Side-chain replacements in a nanobody designed against barstar

The starting design was a 118-residue nanobody modelled against barstar, a ribonuclease inhibitor, from Micromonospora. All structures and effects on binding described here were computed, not measured. Residues are numbered sequentially along each chain, not by an antibody scheme.

Target sequence: MTVCRDAAPELPGATVLSGATARTRPALFAALAGALTLPAHLGSTWDALSDVLRDRLDAGPLTLLIIDAGELLVDEPTGQYALLFAVFGDLATSAPHPLRVVLHGASPADR

Starting nanobody sequence: QVQLVQSGGGLVQAGGSLRLSCAASVRGFRIILMGWYRQAPGKQRELVADITSGGFTIYADSGKGRFTISRDNAKNTVYLQMNRLKPEDTAVYYCHAFYDDEEVEEAWGQGTQVTVSS

Computed backbone of the complex, before any changes:
């Protein structure tokens, strides 16, 4: 997982998500579902997100660029922010194809 | 449900090192994320480091390069090695865990004081 604090990087082939559209968990799940063509009713739990993203990573690698990362889950309790990056981290170490997450504008550790 | 028991901490001079430990007393629960937060007087509690069951680590900028989190999954224990300590690292350090039952729940340790003298 990479944090970019300067200008937003250019990442050809990356799926781009704005933290500004994902200030809550439901908004984040909807934004991910739209950007990655995930099932419309992926469920509302972190386990459900993990399962769906793992299924996506069965098909190939995934690069996510999250811009405006300082607004990501900002309307949720701090624990929800940490759980998102636990999901990303476990997928990055255990999924069959690589997950690369690039954050612009904030670090997972900032909250 | 889950109880977190911390050990370590204390007084150290600037430039010194401390190692914090946190053991989770769990049966039948999966520990998803464990880590350390700290709270200095007059400040909000802030993340120091987290580690997942798969070994993925997240570090706050303030301790990055100086602090190392590690995990022994067999013992459900995490360690925070803190090197090159600075007076601004002075805080109460809290172990934290997210664990999975039917839903995600969290637990906090009792806290331990770390004091770094100049």
């Amino acid at each position: 997982m990479t944090v970019c604090r300067d200008a937003a990087p250019e990442l050809p082939g990356a799926t781009v998500l704005s933290g500004a559209t994902a200030r809550t968990r439901p908004a984040l799940f909807a934004a991910l579902a739209g950007a990655l063509t995930l099932p419309a009713h992926l469920g509302s739990t972190w386990d459900a997100l993990s399962d769906v993203l793992r299924d996506r990573l069965d098909a190939g690698p995934l690069t996510l660029l999250i811009i405006d990362a300082g607004e990501l889950l900002v309307d949720e309790p701090t624990g929800q922010y940490a759980l998102l990056f636990a999901v990303f981290g476990d997928l990055a170490t255990s999924a069959p194809h690589p997950l690369r997450v690039v954050l612009h504008g904030a670090s997972p550790a900032d909250r | 449900q889950v109880q977190l028991v911390q050990s370590g901490g204390g007084l150290v001079q600037a430039g010194g090192s401390l190692r914090l430990s946190c053991a989770a007393s769990v049966r039948g629960f999966r520990i998803i994320l464990m880590g350390w937060y700290r709270q200095a007087p007059g400040k909000q509690r802030e993340l120091v480091a987290d580690i997942t069951s798969g070994g993925f680590t997240i570090y706050a900028d303030s301790g990055k390069g100086r602090f190392t989190i590690s995990r022994d999954n067999a013992k459900n224990t995490v360690y925070l090695q803190m090197n090159r300590l600075k007076p601004e690292d002075t805080a109460v350090y809290y172990c934290h865990a997210f664990y999975d039952d039917e839903e995600v729940e969290e637990a906090w340790g009792q806290g331990t004081q770390v004091t770094v003298s100049s």

The binder sat across a helical stretch of the target and the loops beside it. In CDR1, L33 rested on target A82 and A86. In CDR2, T52 and the G54 backbone hydrogen-bonded to target D90, F56 lay on M1 and G89, and I58 covered P108 and A109, with framework L47 also reaching A109. In CDR3, F98 and V104 met target L83, while D100 lay near the like-charged target D47. Each variant was made from, and compared with, the best design so far, called the working design.

The first replacement was F to L at position 98, where the ring had rested on target G79 and L83. The modelled interface was plausibly less stable afterwards, and no reliable pose emerged. Leucine is smaller and may have covered this patch less well in these surroundings.

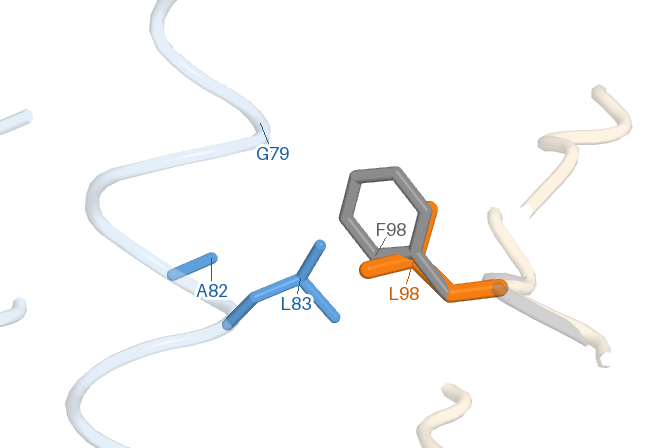
F to L at position 98, laid onto the earlier pose near target G79, A82 and L83, with the old side chain gray, the new one orange and target residues blue. The close-ups each come from a single predicted structure, whose polar contacts are dashed; the description keeps to bonds found in a majority of the models.

Next came D to L at position 50, a CDR2 residue that only grazed target A82. In the model, this appeared to leave the binder worse at binding, with no dependable pose. Although A82 is nonpolar, position 50 may need a polar group that leucine lacks.

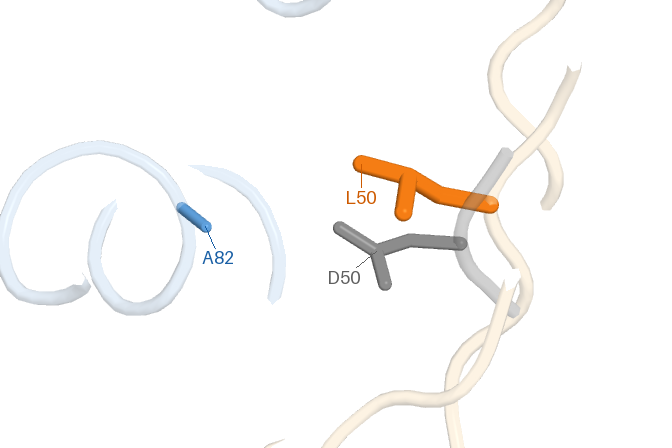
D to L at position 50, with target A82.

F to R at position 56 exchanged the ring lying on target M1 and G89. The change was predicted to reduce affinity, and the binder had no well-defined placement. Glycine leaves an open patch of backbone that a flat ring can cover, and a flexible, charged arginine was probably a poor substitute.

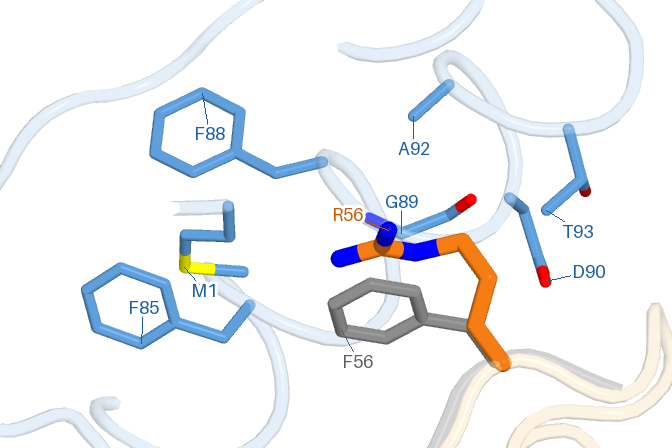
F to R at position 56, laid onto the earlier pose near target M1, G89 and D90.

F to L at position 98 was then paired with D to R at position 100. The old residues had lain on target G79 and L83 and near target D47, respectively. The predicted interface was plausibly less stable, and its pose uncertain. Arginine might have relieved repulsion from D47, but any such benefit did not make up for a leucine that had already fared poorly alone.

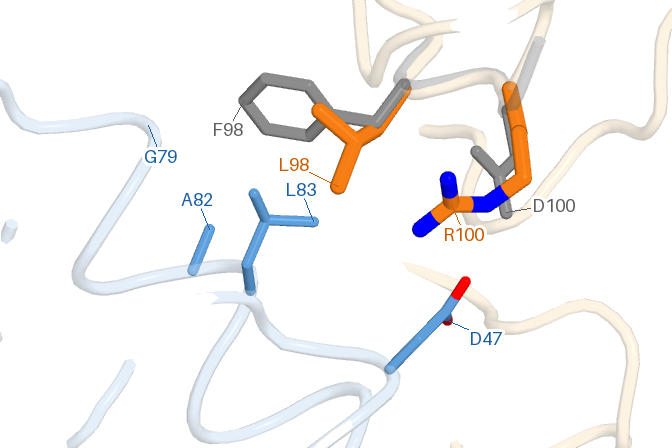
F to L at position 98 and D to R at position 100, laid onto the earlier pose near target D47, G79 and L83.

D to N at position 50 revisited the aspartate that skimmed target A82. The binder appeared better at binding in the model, and this became the working design. N50 touched A82 just as lightly, so no new contact at that position explained the gain. Given the leucine result, removing the charge while keeping a small polar group may have been what helped.

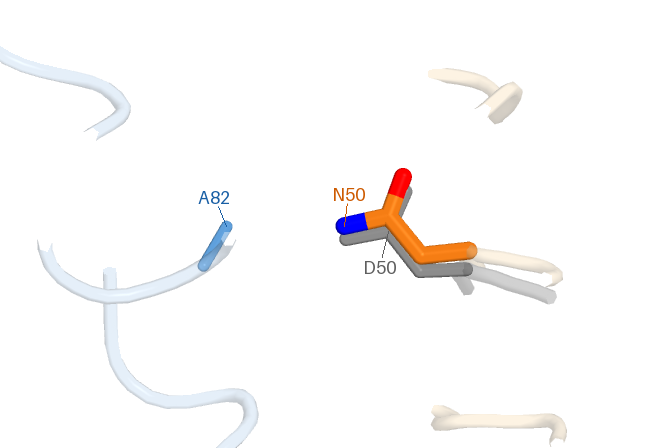
D to N at position 50, with target A82.

The next variant combined T to S at position 52 with F to L at position 98. T52 had rested on target A86 and D90 and hydrogen-bonded to D90, while F98 covered G79 and L83. The pair was predicted to enhance affinity, and both were carried forward. S52 kept the hydrogen bond, L98 kept both of the ring's partners, and binder V104 regained its contact with L83. Leucine's effect thus seemed to depend on its surroundings, which now included N50 and S52, and neither replacement could be credited separately.

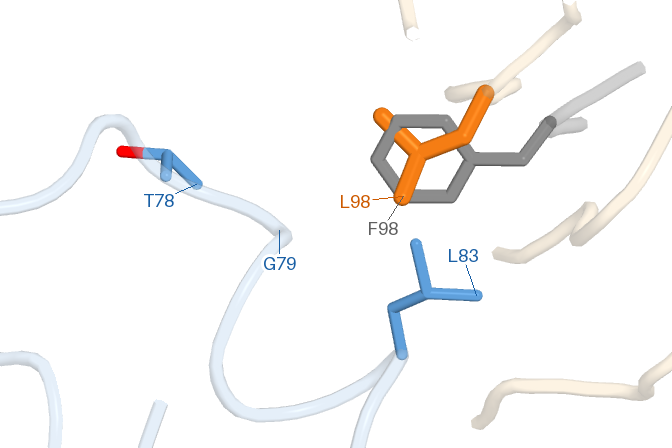
F to L at position 98, with target T78, G79 and L83.

D to H at position 101 altered a CDR3 residue that had no lasting contact with the target. The computed interface was plausibly less stable. H101 found no steady partner either, so the contacts did not account for the loss.

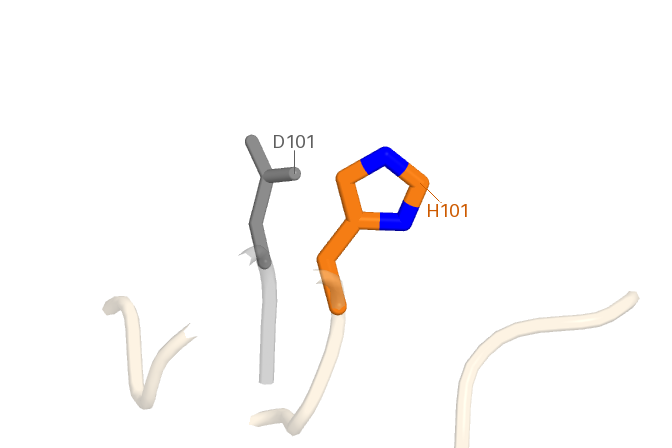
D to H at position 101, with no target residue close enough to draw.

Y to N at position 99 changed another CDR3 residue without a consistent target partner. In the model, binding appeared worse. N99 stayed out of contact, but binder D100 gained hydrogen bonds to the backbone of target W46 and D47, and L33 reached target L83 as V104 left it. The tyrosine may have helped shape the loop, and the new hydrogen bonds brought no net benefit.

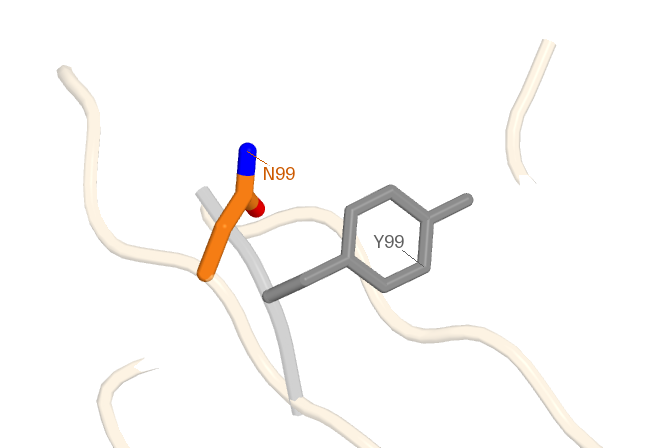
Y to N at position 99, with no target residue close enough to draw.

Three replacements came together next: R to H at position 30, L to Y at position 33 and V to T at position 104. R30 had formed a salt bridge with target D47, L33 had rested on A82, and V104 on L83. Predicted affinity fell sharply. H30 lost the bridge, Y33 only brushed G79 and L83, and T104 instead met W46 and hydrogen-bonded to R25. Giving up a charge pair and two nonpolar contacts probably outweighed these gains, though the blame could not be divided.

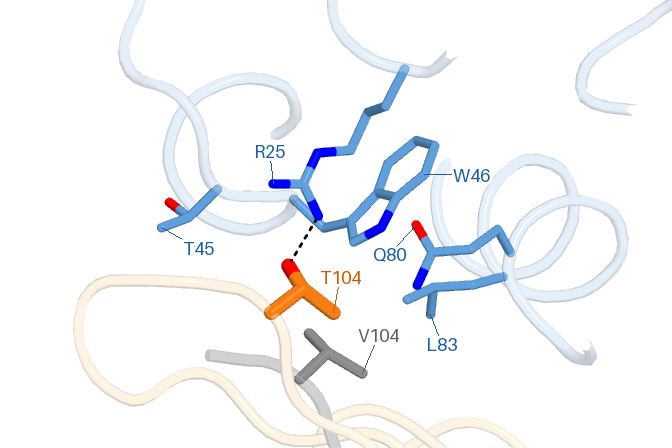
V to T at position 104, with target R25, W46, Q80 and L83.

Y to F at position 59, where the CDR2 tyrosine grazed target A109, was combined with D to H at position 101, which had no steady partner. The modelled interface was plausibly less stable. Neither position changed its contacts, and the loss resembled that from the histidine alone.

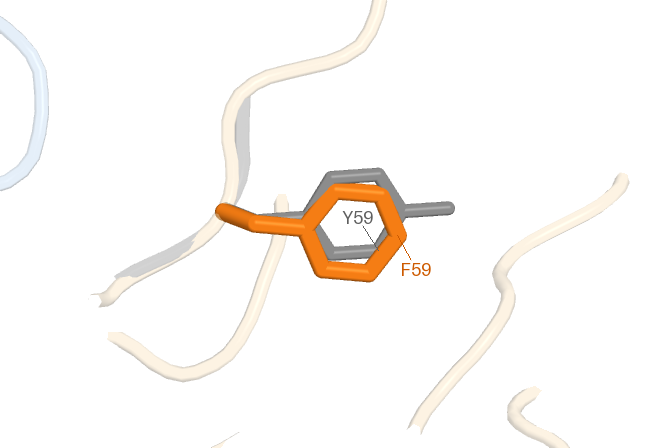
Y to F at position 59, with no target residue close enough to draw.

Y to F at position 59 was then made alone, removing the hydroxyl from the ring beside target A109. The binder appeared no better or worse at binding in the model, and the working design kept its tyrosine. F59 made the same slight contact, suggesting that the hydroxyl mattered little and that histidine had caused the preceding loss.

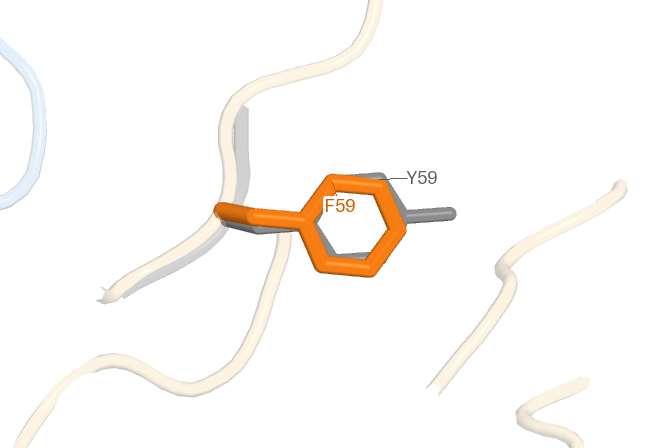
Y to F at position 59 on its own, with no target residue close enough to draw.

N to D at position 50 restored the charge next to target A82, while F to R at position 56 removed the ring from M1 and G89. The pair was predicted to reduce affinity greatly and gave no reliable pose. This agreed with the separate comparisons, which had favored asparagine at 50 and phenylalanine at 56.

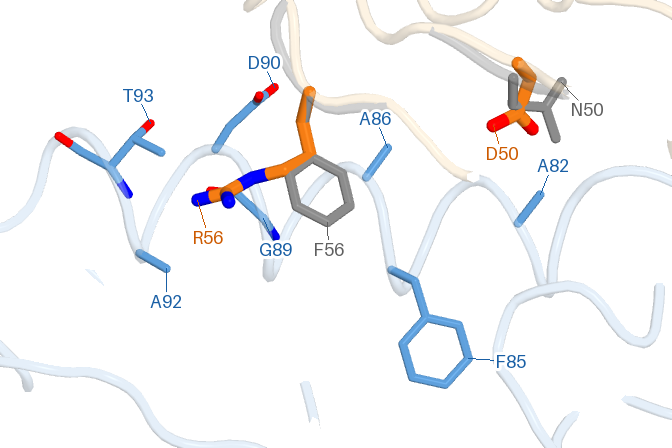
N to D at position 50 and F to R at position 56, laid onto the earlier pose near target A82, A86, G89 and D90.

Y to F at position 59, lightly touching target A109, was next joined by Y to N at position 99, which had no regular contact. The predicted interface was plausibly less stable. Binder L33 again gained target L83 while V104 lost it, and D100 lay against W46 and hydrogen-bonded to its backbone. The resemblance to N99 alone pointed to that replacement as the likely cause.

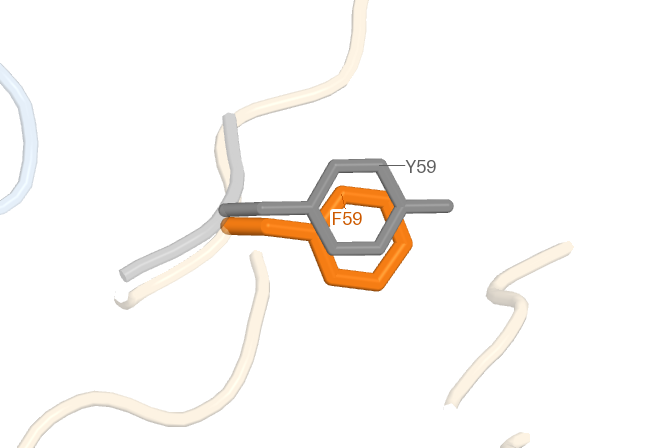
Y to F at position 59 in the paired variant, with no target residue close enough to draw.

I to K at position 58 replaced a side chain nestled against target F85, P108 and A109. In the model, the binder appeared far worse at binding. K58 traded those contacts for a hydrogen bond to the backbone of target R111. Binder L47 shifted from A109 to target D110, which also met binder A60 and came near the like-charged E46. This nonpolar patch probably needed a hydrophobic cover that lysine could not supply.

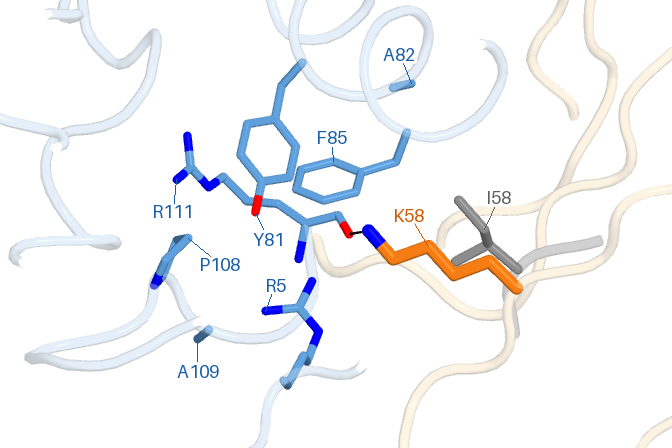
I to K at position 58, with target F85, P108, A109 and R111.

S to L at position 52 came with L to Y at position 98. The serine had hydrogen-bonded to target D90, and the leucine had rested on G79 and L83. Expected affinity dropped steeply, and no trustworthy pose remained. A leucine side chain cannot hydrogen-bond to D90, and tyrosine brought bulk and a hydroxyl to a nonpolar patch, so either could have been responsible.

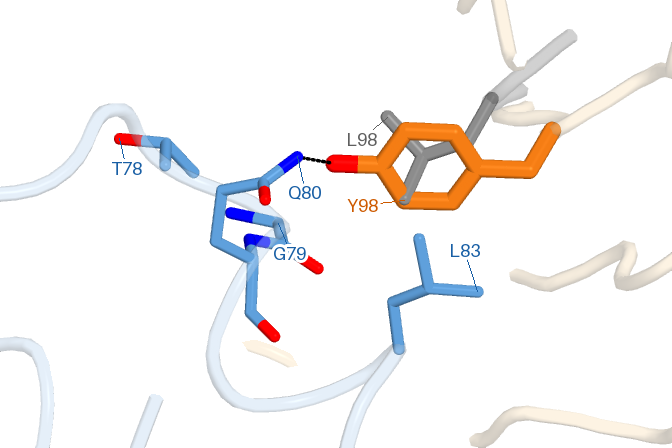
L to Y at position 98, with target G79, Q80 and L83.

Another variant joined I to F at position 32, Y to N at position 99 and D to H at position 101. I32, in CDR1, had rested on target L83, while the other two had no steady contacts. The modelled interface was plausibly much more stable, and all three entered the working design.

F32 had no lasting target contact, nor did N99, but H101 now lay against target D47 and hydrogen-bonded to it. Binder L33 gained L83, and S53 and the G54 backbone gained hydrogen bonds to D90. Binder D100 no longer crowded D47, while the R30 salt bridge and the V104 contact with L83 were lost. Since N99 and H101 had each been unfavorable alone, the three may have rearranged the loops cooperatively. F32 was never tested separately.

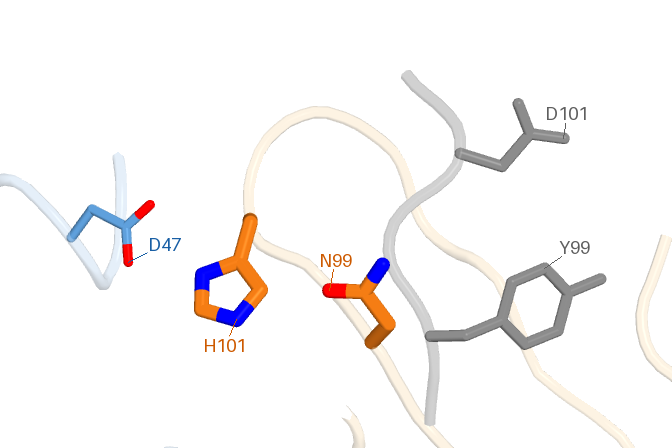
D to H at position 101 and Y to N at position 99, with the old binder laid onto the new pose near target D47.

S to E at position 52 exchanged the serine that touched target A86 and hydrogen-bonded to D90. The binder appeared worse at binding in the model, and its pose changed. E52 lay against target T45 and W46, hydrogen-bonding to the backbone of W46 and D47. A longer, negative side chain was probably incompatible with staying beside D90.

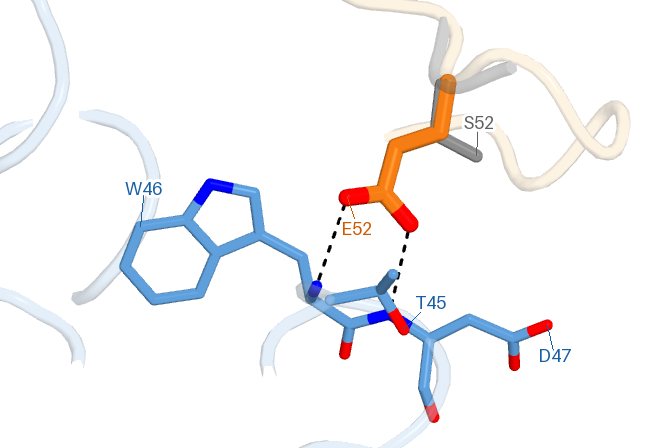
S to E at position 52, with the old binder laid onto the new pose near target T45, W46 and D47.

D to P at position 100 replaced an aspartate that by now formed a salt bridge with target R25, hydrogen-bonded to Q80 and rested on W46 and L83. The change was predicted to reduce affinity. P100 kept only the L83 contact. Losing the polar partners was the likely cost, perhaps along with proline's constraint on the backbone.

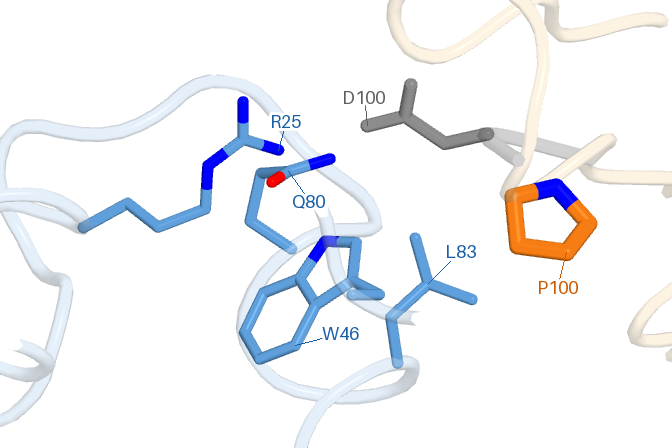
D to P at position 100, with target R25, W46, Q80 and L83.

The best design overall carried F32, N50, S52, L98, N99 and H101. It was predicted to bind far better than the starting design, with a confidently modelled interface.

Final nanobody sequence: QVQLVQSGGGLVQAGGSLRLSCAASVRGFRIFLMGWYRQAPGKQRELVANISSGGFTIYADSGKGRFTISRDNAKNTVYLQMNRLKPEDTAVYYCHALNDHEEVEEAWGQGTQVTVSS

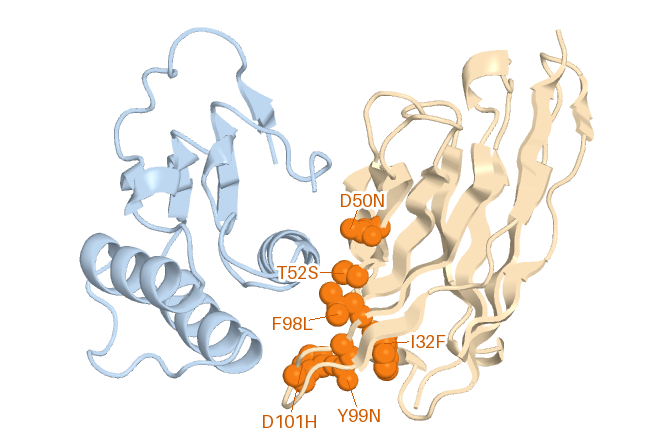
The final complex, with the target pale blue, the binder pale orange and the side chains that differ from the start as orange spheres.

Against this target, the predictions favor nonpolar cover flanked by well-placed polar groups. Binder L33 and L98 covered the helical patch at target G79, A82 and L83. Position 56 favors an aromatic ring over target M1 and G89, and position 58 a hydrophobic side chain on P108 and A109, supported by L47. Target D90 favors small hydrogen-bond donors, supplied by S52, S53 and the G54 backbone, and binder position 50 favors a neutral polar residue. In the final arrangement, binder D100 paired with target R25 and Q80, H101 with target D47, and D61 with target R5, although that last pairing was never tested.

The predictions argue against positive charges at 56 and 58, aspartate or leucine at 50, long or acidic side chains at 52, and proline at 100. They also caution against judging a replacement in isolation, since L98, N99 and H101 were each unfavorable alone and were kept only in combination with other changes.